A nanobody against an archaeal CaMKII association-domain protein

The nanobody covered a surface made largely of loops on an archaeal protein containing a calcium/calmodulin-dependent protein kinase II (CaMKII) association domain. At its center lay a short loop of threonine, glycine, valine and lysine, with the target's N-terminus nearby. All structures and outcomes were computed, not measured, with effects on binding inferred from how the modelled interfaces scored.

Target sequence: MKTPSEFIQEWIETVCSNDASKIANLYQEDAILLGTLDKSVREGRNKIREYFDFFVKLKPCGEITELVEKDYGNGRFCVVNGTYDFNLEEDGKQSVAPARFTFVLERTGVKWMIQSHHSSKQP

Starting nanobody: QLQLVESGGGLVQAGGSLRLSCTASGSVDDMGWFRQGPGKEREFVAYIESDGDTKYYADSVKGRFTISRDNAKNTLYLQMNSLKSEDTAVYYCAADYYSGGSSEGVWGKGTRVTVSS

Predicted structure:
């Protein structure tokens, strides 16, 4: 079975595809996102896709640098906290955006879906 | 309303075999088997993706259990060989499906497997 950690690895690999629709499909229809580069709370997959439509213009890819899982509800819910580094490109210039995250994952049957995701720049 | 119906449970001696089936009332995406033993929490057994080829097993059942599916019949199978007393449990079928863009989970009512020594 794919673990919560393996799912988050799938998530960052999907970010590397730069396909906003594929990224958004990892989120539940009523999921909530606070994106790294956004001041707004995004409710619902459509608003989340709009954030990723913007985000993928920076050609993001990256890697998980720290990951801590905490299981709730006998594998039905998992909270994953950690850090990732995003490699970004803007106006031909490369940069690294280190950030901190919390994912709330729900197993809706045999799949993990993102219910809530908070991402913030490192201080 | 999407429904899952398990069958094939029963009483079997240790070392024996059983084949479980689960039929979905409509189209489903990924499917899997979970089980709950007496006084225990529900645990993962095996999972198969919608392609019918990508399979995952709990360590406790690897080499003994085989998951498969027939997508034309909306049916999931679990072949259980070399059964042990610790395999005694209610076995639940689970699946994901899409409803209005939302990924939803559905569970069967379970089928009881009892392994006697």
């Amino acid at each position: 079975m794919k673990t919560p950690s393996e799912f988050i690895q799938e998530w960052i690999e999907t970010v590397c595809s730069n396909d906003a629709s594929k990224i958004a499909n990892l989120y539940q229809e009523d999921a909530i996102l606070l994106g790294t580069l956004d001041k707004s709370v995004r409710e619902g997959r459509n608003k989340i896709r709009e954030y990723f439509d913007f985000f993928v213009k920076l050609k993001p890819c990256g890697e998980i640098t720290e990951l801590v899982e905490k299981d709730y509800g006998n594998g039905r819910f998992c909270v994953v906290n950690g850090t990732y580094d995003f490699n970004l490109e803007e106006d031909g210039k490369q940069s690294v955006a280190p950030a901190r995250f919390t994912f709330v994952l729900e197993r809706t049957g045999v799949k993990w879906m993102i219910q809530s995701h908070h991402s913030s720049k490192q201080p | 309303q999407l429904q899952l119906v398990e069958s094939g449970g029963g009483l079997v001696q240790a070392g024996g075999s059983l084949r479980l089936s689960c039929t979905a009332s409509g189209s489903v995406d990924d499917m899997g088997w979970f089980r709950q033993g007496p006084g225990k929490e529900r645990e993962f057994v095996a999972y198969i993706e919608s392609d019918g080829d990508t399979k995952y097993y709990a360590d406790s059942v690897k080499g003994r259990f085989t998951i498969s599916r027939d997508n034309a019949k909306n049916t999931l199978y679990l072949q259980m060989n070399s059964l042990k007393s610790e395999d005694t449990a209610v076995y639940y079928c689970a699946a994901d499906y899409y409803s209005g863009g939302s990924s939803e989970g559905v569970w069967g009512k379970g089928t009881r497997v009892t392994v006697s020594s």

Numbering is sequential along each chain and follows no antibody scheme. In the starting model, binder D96 hydrogen-bonded to target T108 and to the backbone of G109, V110 and K111. Binder D29, D30 and Y98 surrounded target K111, while binder F34, F44 and Y47 covered target M1 and V110. Each variant was made from, and compared with, the best design so far, called the reference.

Variant 1. Y56->W, A94->L and S103->H together scored below the starting design. Binder S103 had made a backbone hydrogen bond to target Q28 and rested against M113, while binder Y56 and A94 had grazed target M1 and V110, respectively. All three side chains grew, so crowding was plausible, but the variant could not be placed reliably.

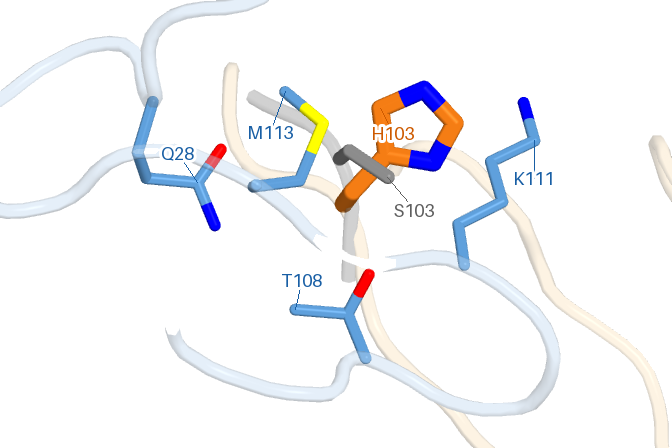
The S103->H edit is shown with the old side chain in gray, the new one in orange, and target Q28, T108, K111 and M113 in blue. Dashes in these pictures mark polar contacts in a single prediction; the text goes by what most predictions agree on, which may be fewer bonds.

Variant 2. E49->S was predicted to bind better, and this variant became the reference. Neither glutamate nor serine held a steady contact with the target, although binder Y56 gained packing against target K2. The smaller, uncharged side chain may have let its neighbors settle differently, but the contacts offered no direct explanation.

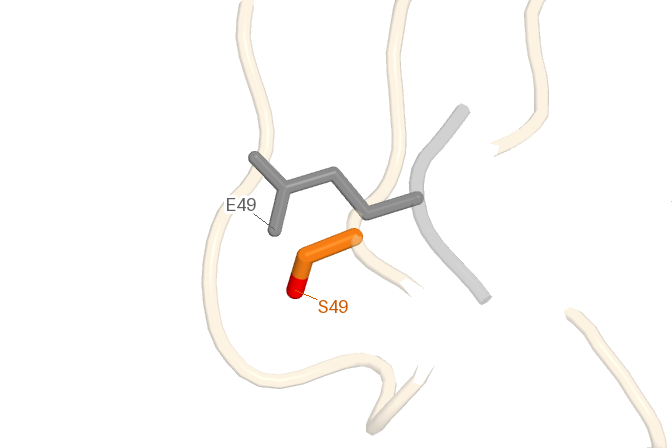
The E49->S edit is shown, with no target residue near enough to be drawn.

Variant 3. With S49->E, S102->R and G105->F, predicted binding was much weaker. Binder G105 had shared a main-chain hydrogen bond with target T108, whereas binder S102 had only brushed target Q28 and E29. No dependable pose emerged. Phenylalanine may have obstructed the backbone pairing, but its effect was inseparable from those of the arginine and the restored glutamate.

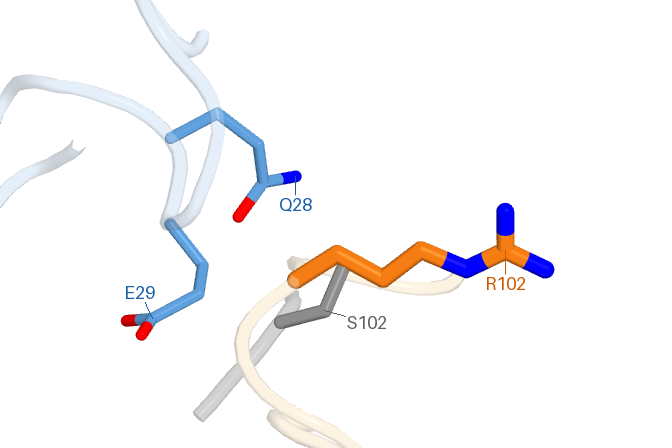
S102->R is shown near target Q28 and E29, with the variant laid onto the reference pose.

Variant 4. The combination of D96->Q, S103->T and E104->N was computed to be strongly unfavorable. Binder D96 had gripped the target's T108 to K111 loop, binder S103 had hydrogen-bonded to target Q28 and T108, and binder E104 had lightly touched T108. A carboxylate is well suited to gathering backbone NH groups, and the longer, neutral glutamine probably did this less well, though the new contacts were unresolved.

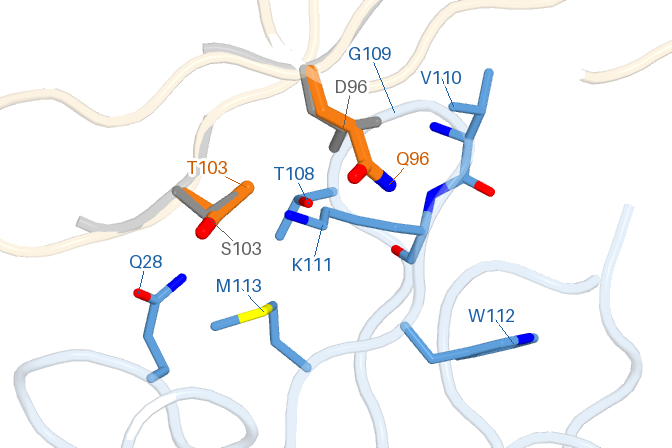
D96->Q and S103->T are overlaid on the reference pose beside target Q28 and T108 through M113.

Variant 5. D30->L, Y56->R and V106->M were expected to reduce affinity greatly. In the reference, binder D30 lay against target K111, binder Y56 against target M1 and K2, and binder V106 at the edge of target T108. Removing an acid near one lysine and adding a base near another may have spoiled the charge match, but no trustworthy pose confirmed it.

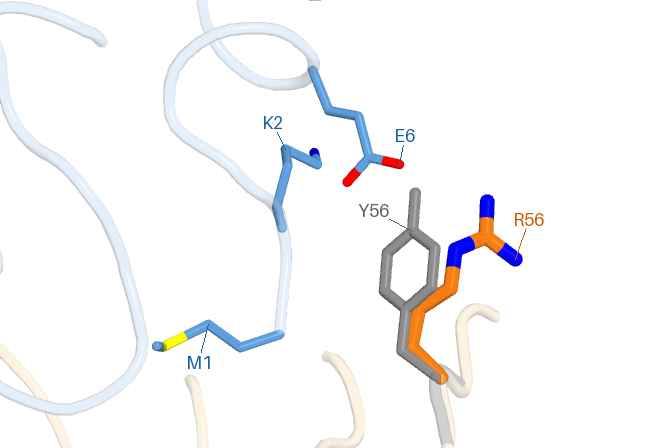
Y56->R is overlaid on the reference pose with target M1, K2 and E6.

Variant 6. Y47->P alone was predicted to bind worse. The binder's tyrosine had packed against target V110, and the proline variant had no well-defined placement. Proline lacks both the aromatic ring and a backbone NH, and either loss could have mattered in the setting of this reference.

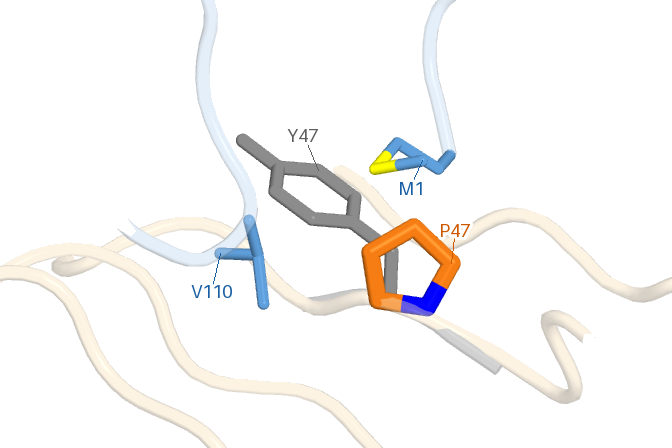
Y47->P is overlaid on the reference pose with target M1 and V110.

Variant 7. The single edit G105->S scored far below the reference. The binder's glycine had paired its backbone with that of target T108, and with serine the complex could not be modelled with confidence. That so small an addition cost so much suggested either very little room or a backbone conformation that favors glycine.

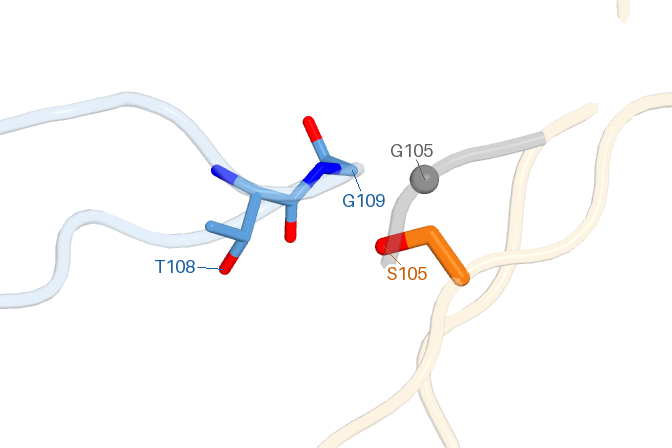
G105->S is shown beside target T108 and G109.

Variant 8. Predicted binding was far weaker after D29->Q, A94->E and G101->R. Binder D29 had formed a salt bridge with target K111, binder A94 had just reached target V110, and the backbone of binder G101 had hydrogen-bonded to target R45. The new pose was uncertain, but each edit carried a plausible cost: a lost ion pair, a charge beside a hydrophobic residue, and one arginine near another.

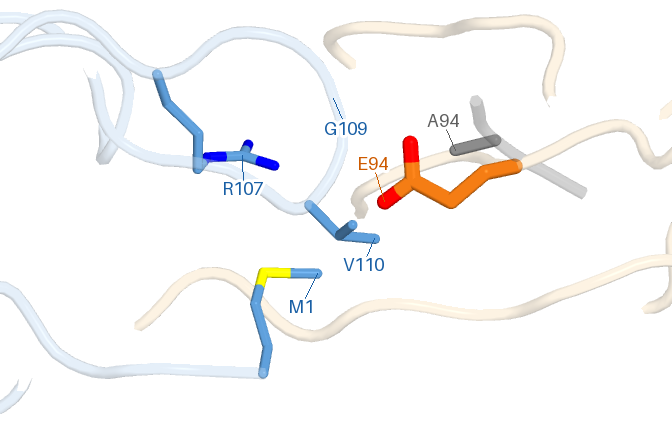
A94->E is shown with target M1, R107, G109 and V110.

Variant 9. Y56->I, G101->S and S102->I were computed to be unfavorable. Binder I56 kept only a glancing contact with target M1, and binder S101 skimmed target N25 in place of the backbone bond to R45. Binder I102 now packed against that arginine, and binder F34, E41 and D96 gained packing on target R107, N74 and V110, respectively. However, F34 left V110, and D96 lost its hydrogen bonds to target T108 and G109. The new packing apparently did not repay these losses.

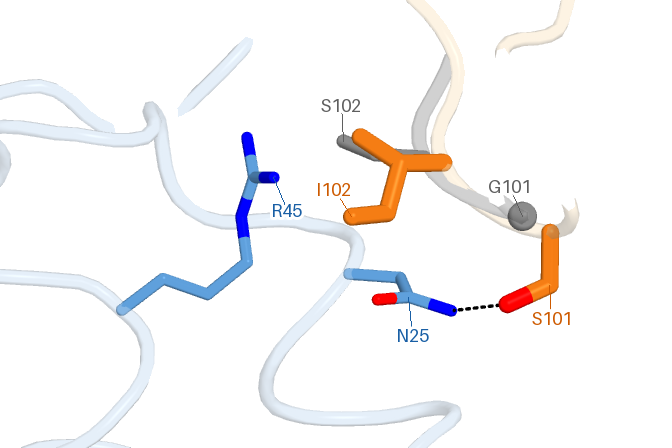
G101->S and S102->I are shown with target N25 and R45, the old binder laid onto the new pose.

Variant 10. E104->Q was expected to reduce affinity sharply. Binder E104 had made only marginal contact with target T108, and the glutamine variant gave no reliable pose. The edit removed a charge while nearly preserving shape, and the contacts did not explain so large an effect.

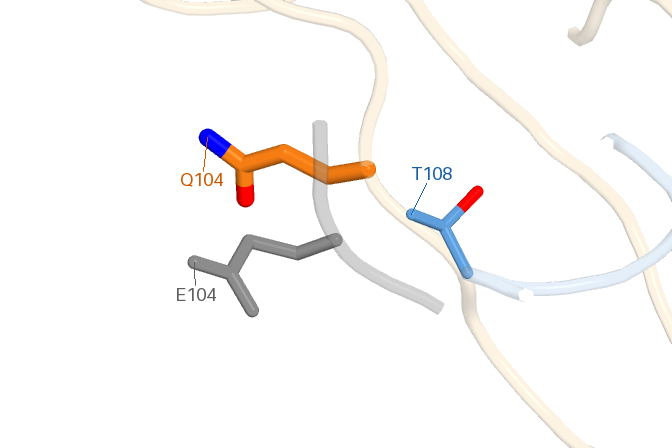
E104->Q is shown next to target T108.

Variant 11. E104->N scored below the reference. The light touch on target T108 disappeared, and asparagine found no steady partner. Since both amides lost ground, the binder's negative charge here may have mattered indirectly, perhaps by shaping its own loop.

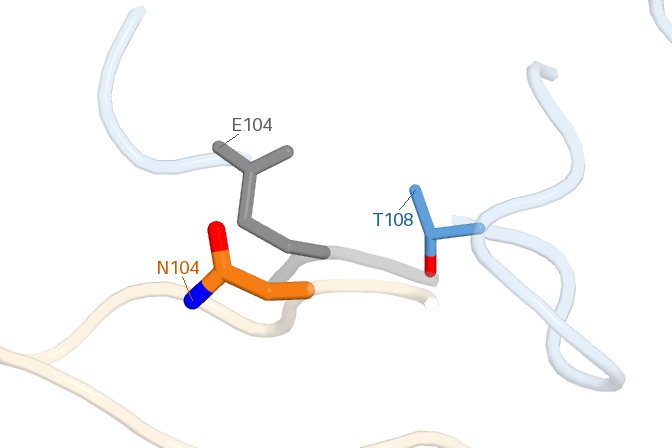
E104->N is shown next to target T108.

Variant 12. A variant bearing D29->N, S102->R and G105->F was predicted to bind much worse. It gave up the charge that had paired with target K111, altered a slight contact with target Q28 and E29, and replaced the glycine bonded to target T108. Its placement was unresolved. The result for G105->S made phenylalanine a likely contributor, without clearing the other edits.

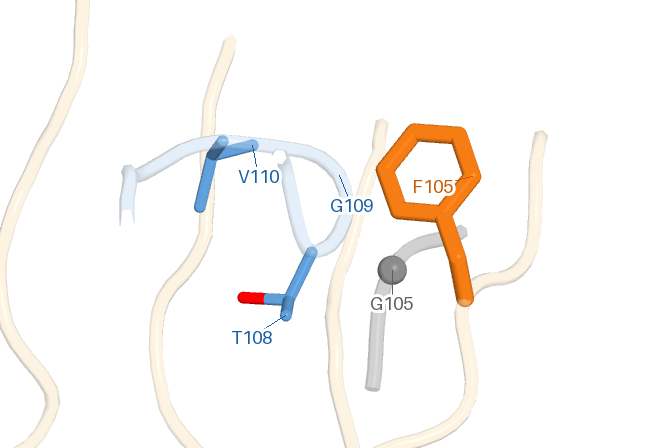
G105->F is shown with target T108, G109 and V110.

Variant 13. D96->Y, S102->K and G105->E together were computed to be highly unfavorable. Binder S102 had been peripheral, but D96 and G105 had both hydrogen-bonded to the target's central loop. A bulky phenol was unlikely to reproduce the aspartate's compact network, and glutamate put a long side chain where there had been none. No credible pose was available to separate these effects.

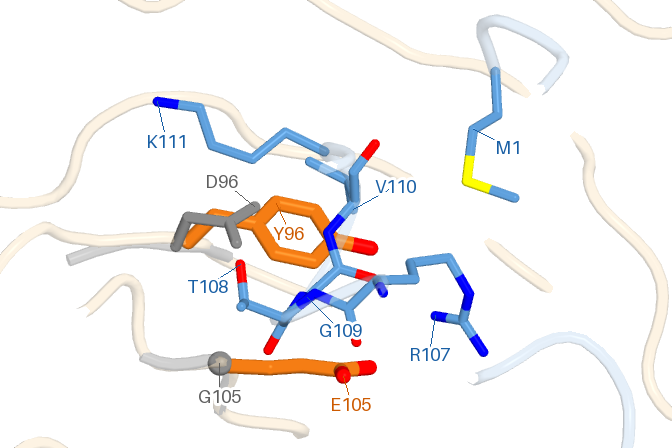
D96->Y and G105->E are overlaid on the reference pose with target M1 and R107 through K111.

Variant 14. With D29->P, S102->I and E104->I, the design scored far below the reference. Proline could not supply the salt bridge to target K111, while the other edits replaced binder residues that had merely skirted target Q28, E29 and T108. The new contacts were uncertain, and the loss of either acid could have contributed.

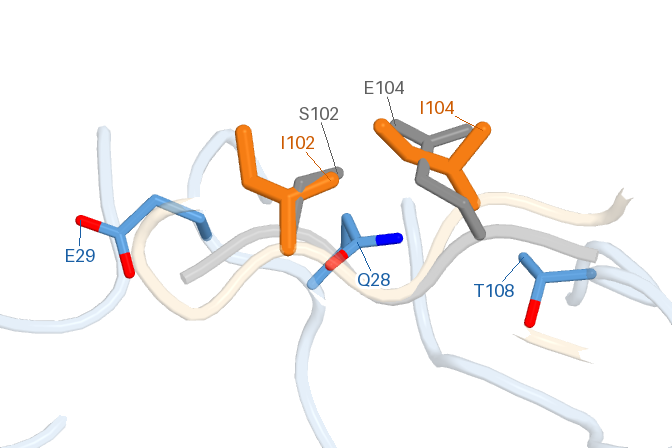
S102->I and E104->I are shown with target Q28, E29 and T108.

Variant 15. For Y56->A, predicted binding was weaker. The binder's tyrosine had lain against target M1 and K2, and the alanine variant did not settle into a convincing pose. A methyl group could hardly cover the same surface, which suggested that the ring's packing was useful in this reference's arrangement.

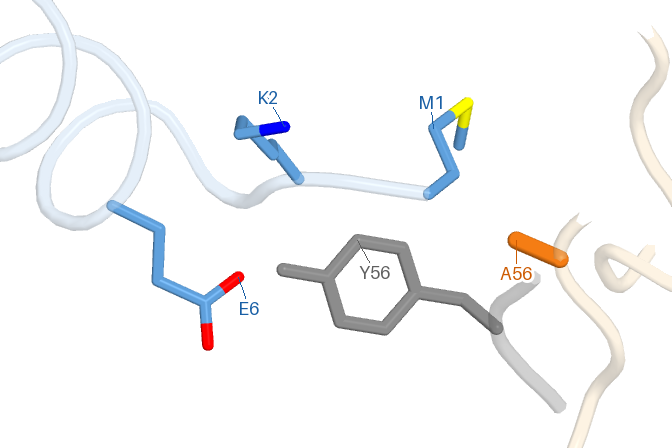
Y56->A is shown with target M1, K2 and E6.

Variant 16. D29->G, D30->N and D96->E were expected to reduce affinity by a wide margin. All three binder aspartates had contacted target K111. Two lost their charge, and the third kept it on a longer side chain that may have overshot the target's backbone NH groups. With the edits combined and the pose in doubt, the glutamate could not be judged alone.

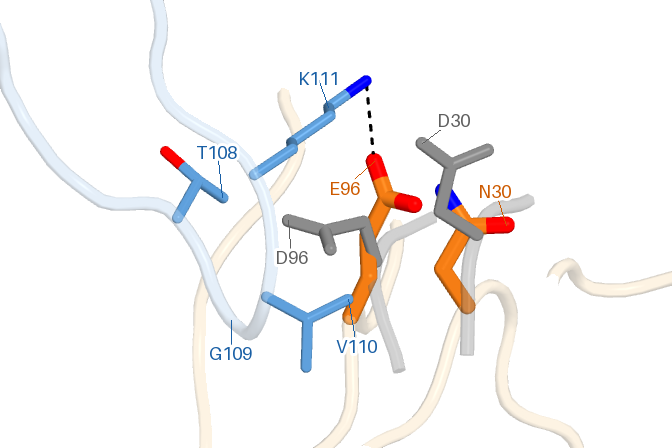
D96->E and D30->N are shown with target T108, G109, V110 and K111.

Variant 17. A variant bearing Y47->P, Y56->D and S102->R was predicted to bind far better, and it became the reference. The pose shifted. Binder P47 met target M1, where tyrosine had met V110, and binder D56 lightly touched target T3. Binder R102 lay against target N25 and R45, despite the like charge of the latter. Elsewhere, binder D30 gained a salt bridge with target K111 and packing on M1, and binder F34 left target V110 and gained R76. Binder F44 lost target M1, and binder G101 lost its bond to target R45. Y47->P alone had been unfavorable, as had trimming Y56, so the gain probably depended on the rearranged interface, and no single edit could be credited.

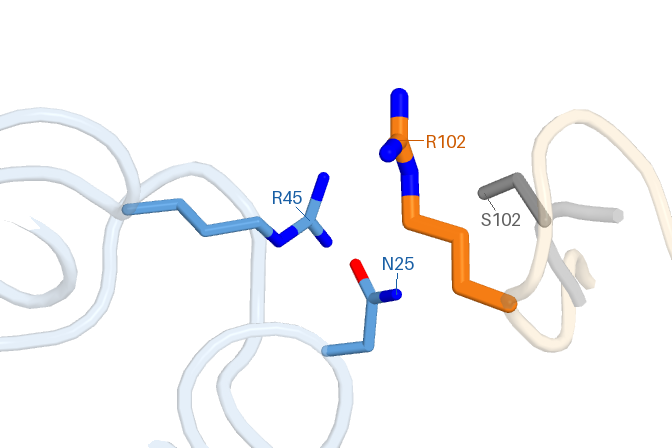
S102->R is shown with target N25 and R45, the old binder laid onto the new pose.

Variant 18. M31->I, D96->F and S103->E scored far below the new reference. Binder M31 had only grazed target V110, and binder S103 target T108, K111 and M113, whereas binder D96 had still held the central loop through hydrogen bonds. A phenylalanine side chain cannot make those bonds, so it was the likeliest cause, though the edit was not isolated and no reliable pose was found.

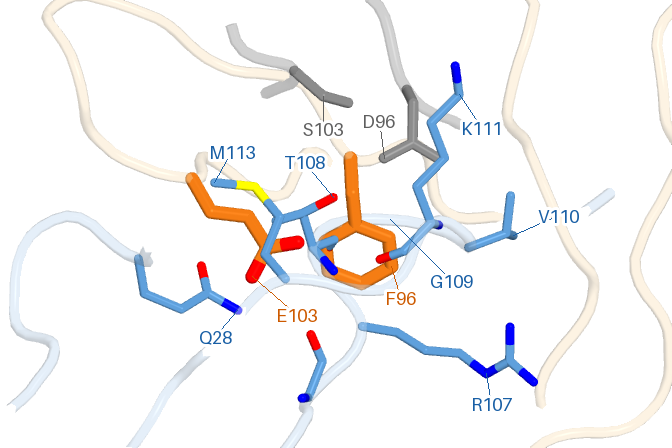
D96->F and S103->E are overlaid on the reference pose with target Q28, E106 through K111, and M113.

The best design was variant 17, which carried E49->S forward and added Y47->P, Y56->D and S102->R. It was predicted to bind far better than the start, and its interface was modelled with moderate confidence.

Final nanobody: QLQLVESGGGLVQAGGSLRLSCTASGSVDDMGWFRQGPGKEREFVAPISSDGDTKDYADSVKGRFTISRDNAKNTLYLQMNSLKSEDTAVYYCAADYYSGGRSEGVWGKGTRVTVSS

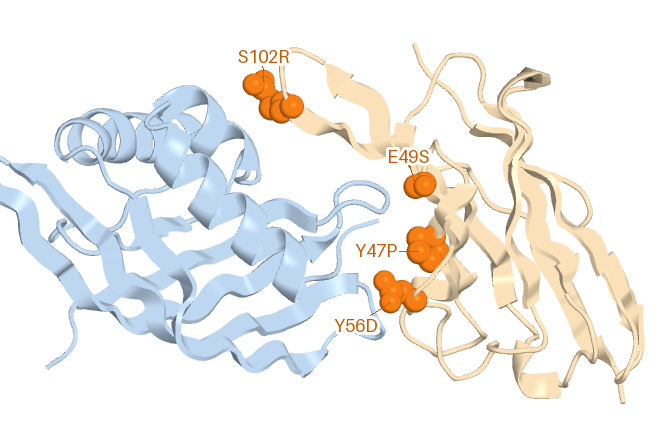
The final complex is shown with the target in pale blue, the binder in pale orange, and side chains that differ from the start as orange spheres.

The predictions favored a binder that held the target's T108 to K111 loop with short, polar groups. That meant aspartate at binder position 96 for T108 and the loop backbone, acids at 29 and 30 with Y98 around target K111, and glycine at binder 105. Of these, only the glycine was tested alone. Single edits also favored serine over glutamate at binder 49, and glutamate over either amide at 104, for reasons the contacts left unclear.

Around that center, the favored model placed binder A94 and W107 against the loop and the aromatic F34 and F44 against target R107. Binder F44 also paired its backbone with target N74, and binder E41 formed a salt bridge with target R76. Binder P47, D56 and R102 were favored as a set, with no evidence that any would help separately. The predictions argued against adding a side chain at binder 105 or neutralizing E104, and against combinations that replaced D96 or stripped negative charge from around target K111.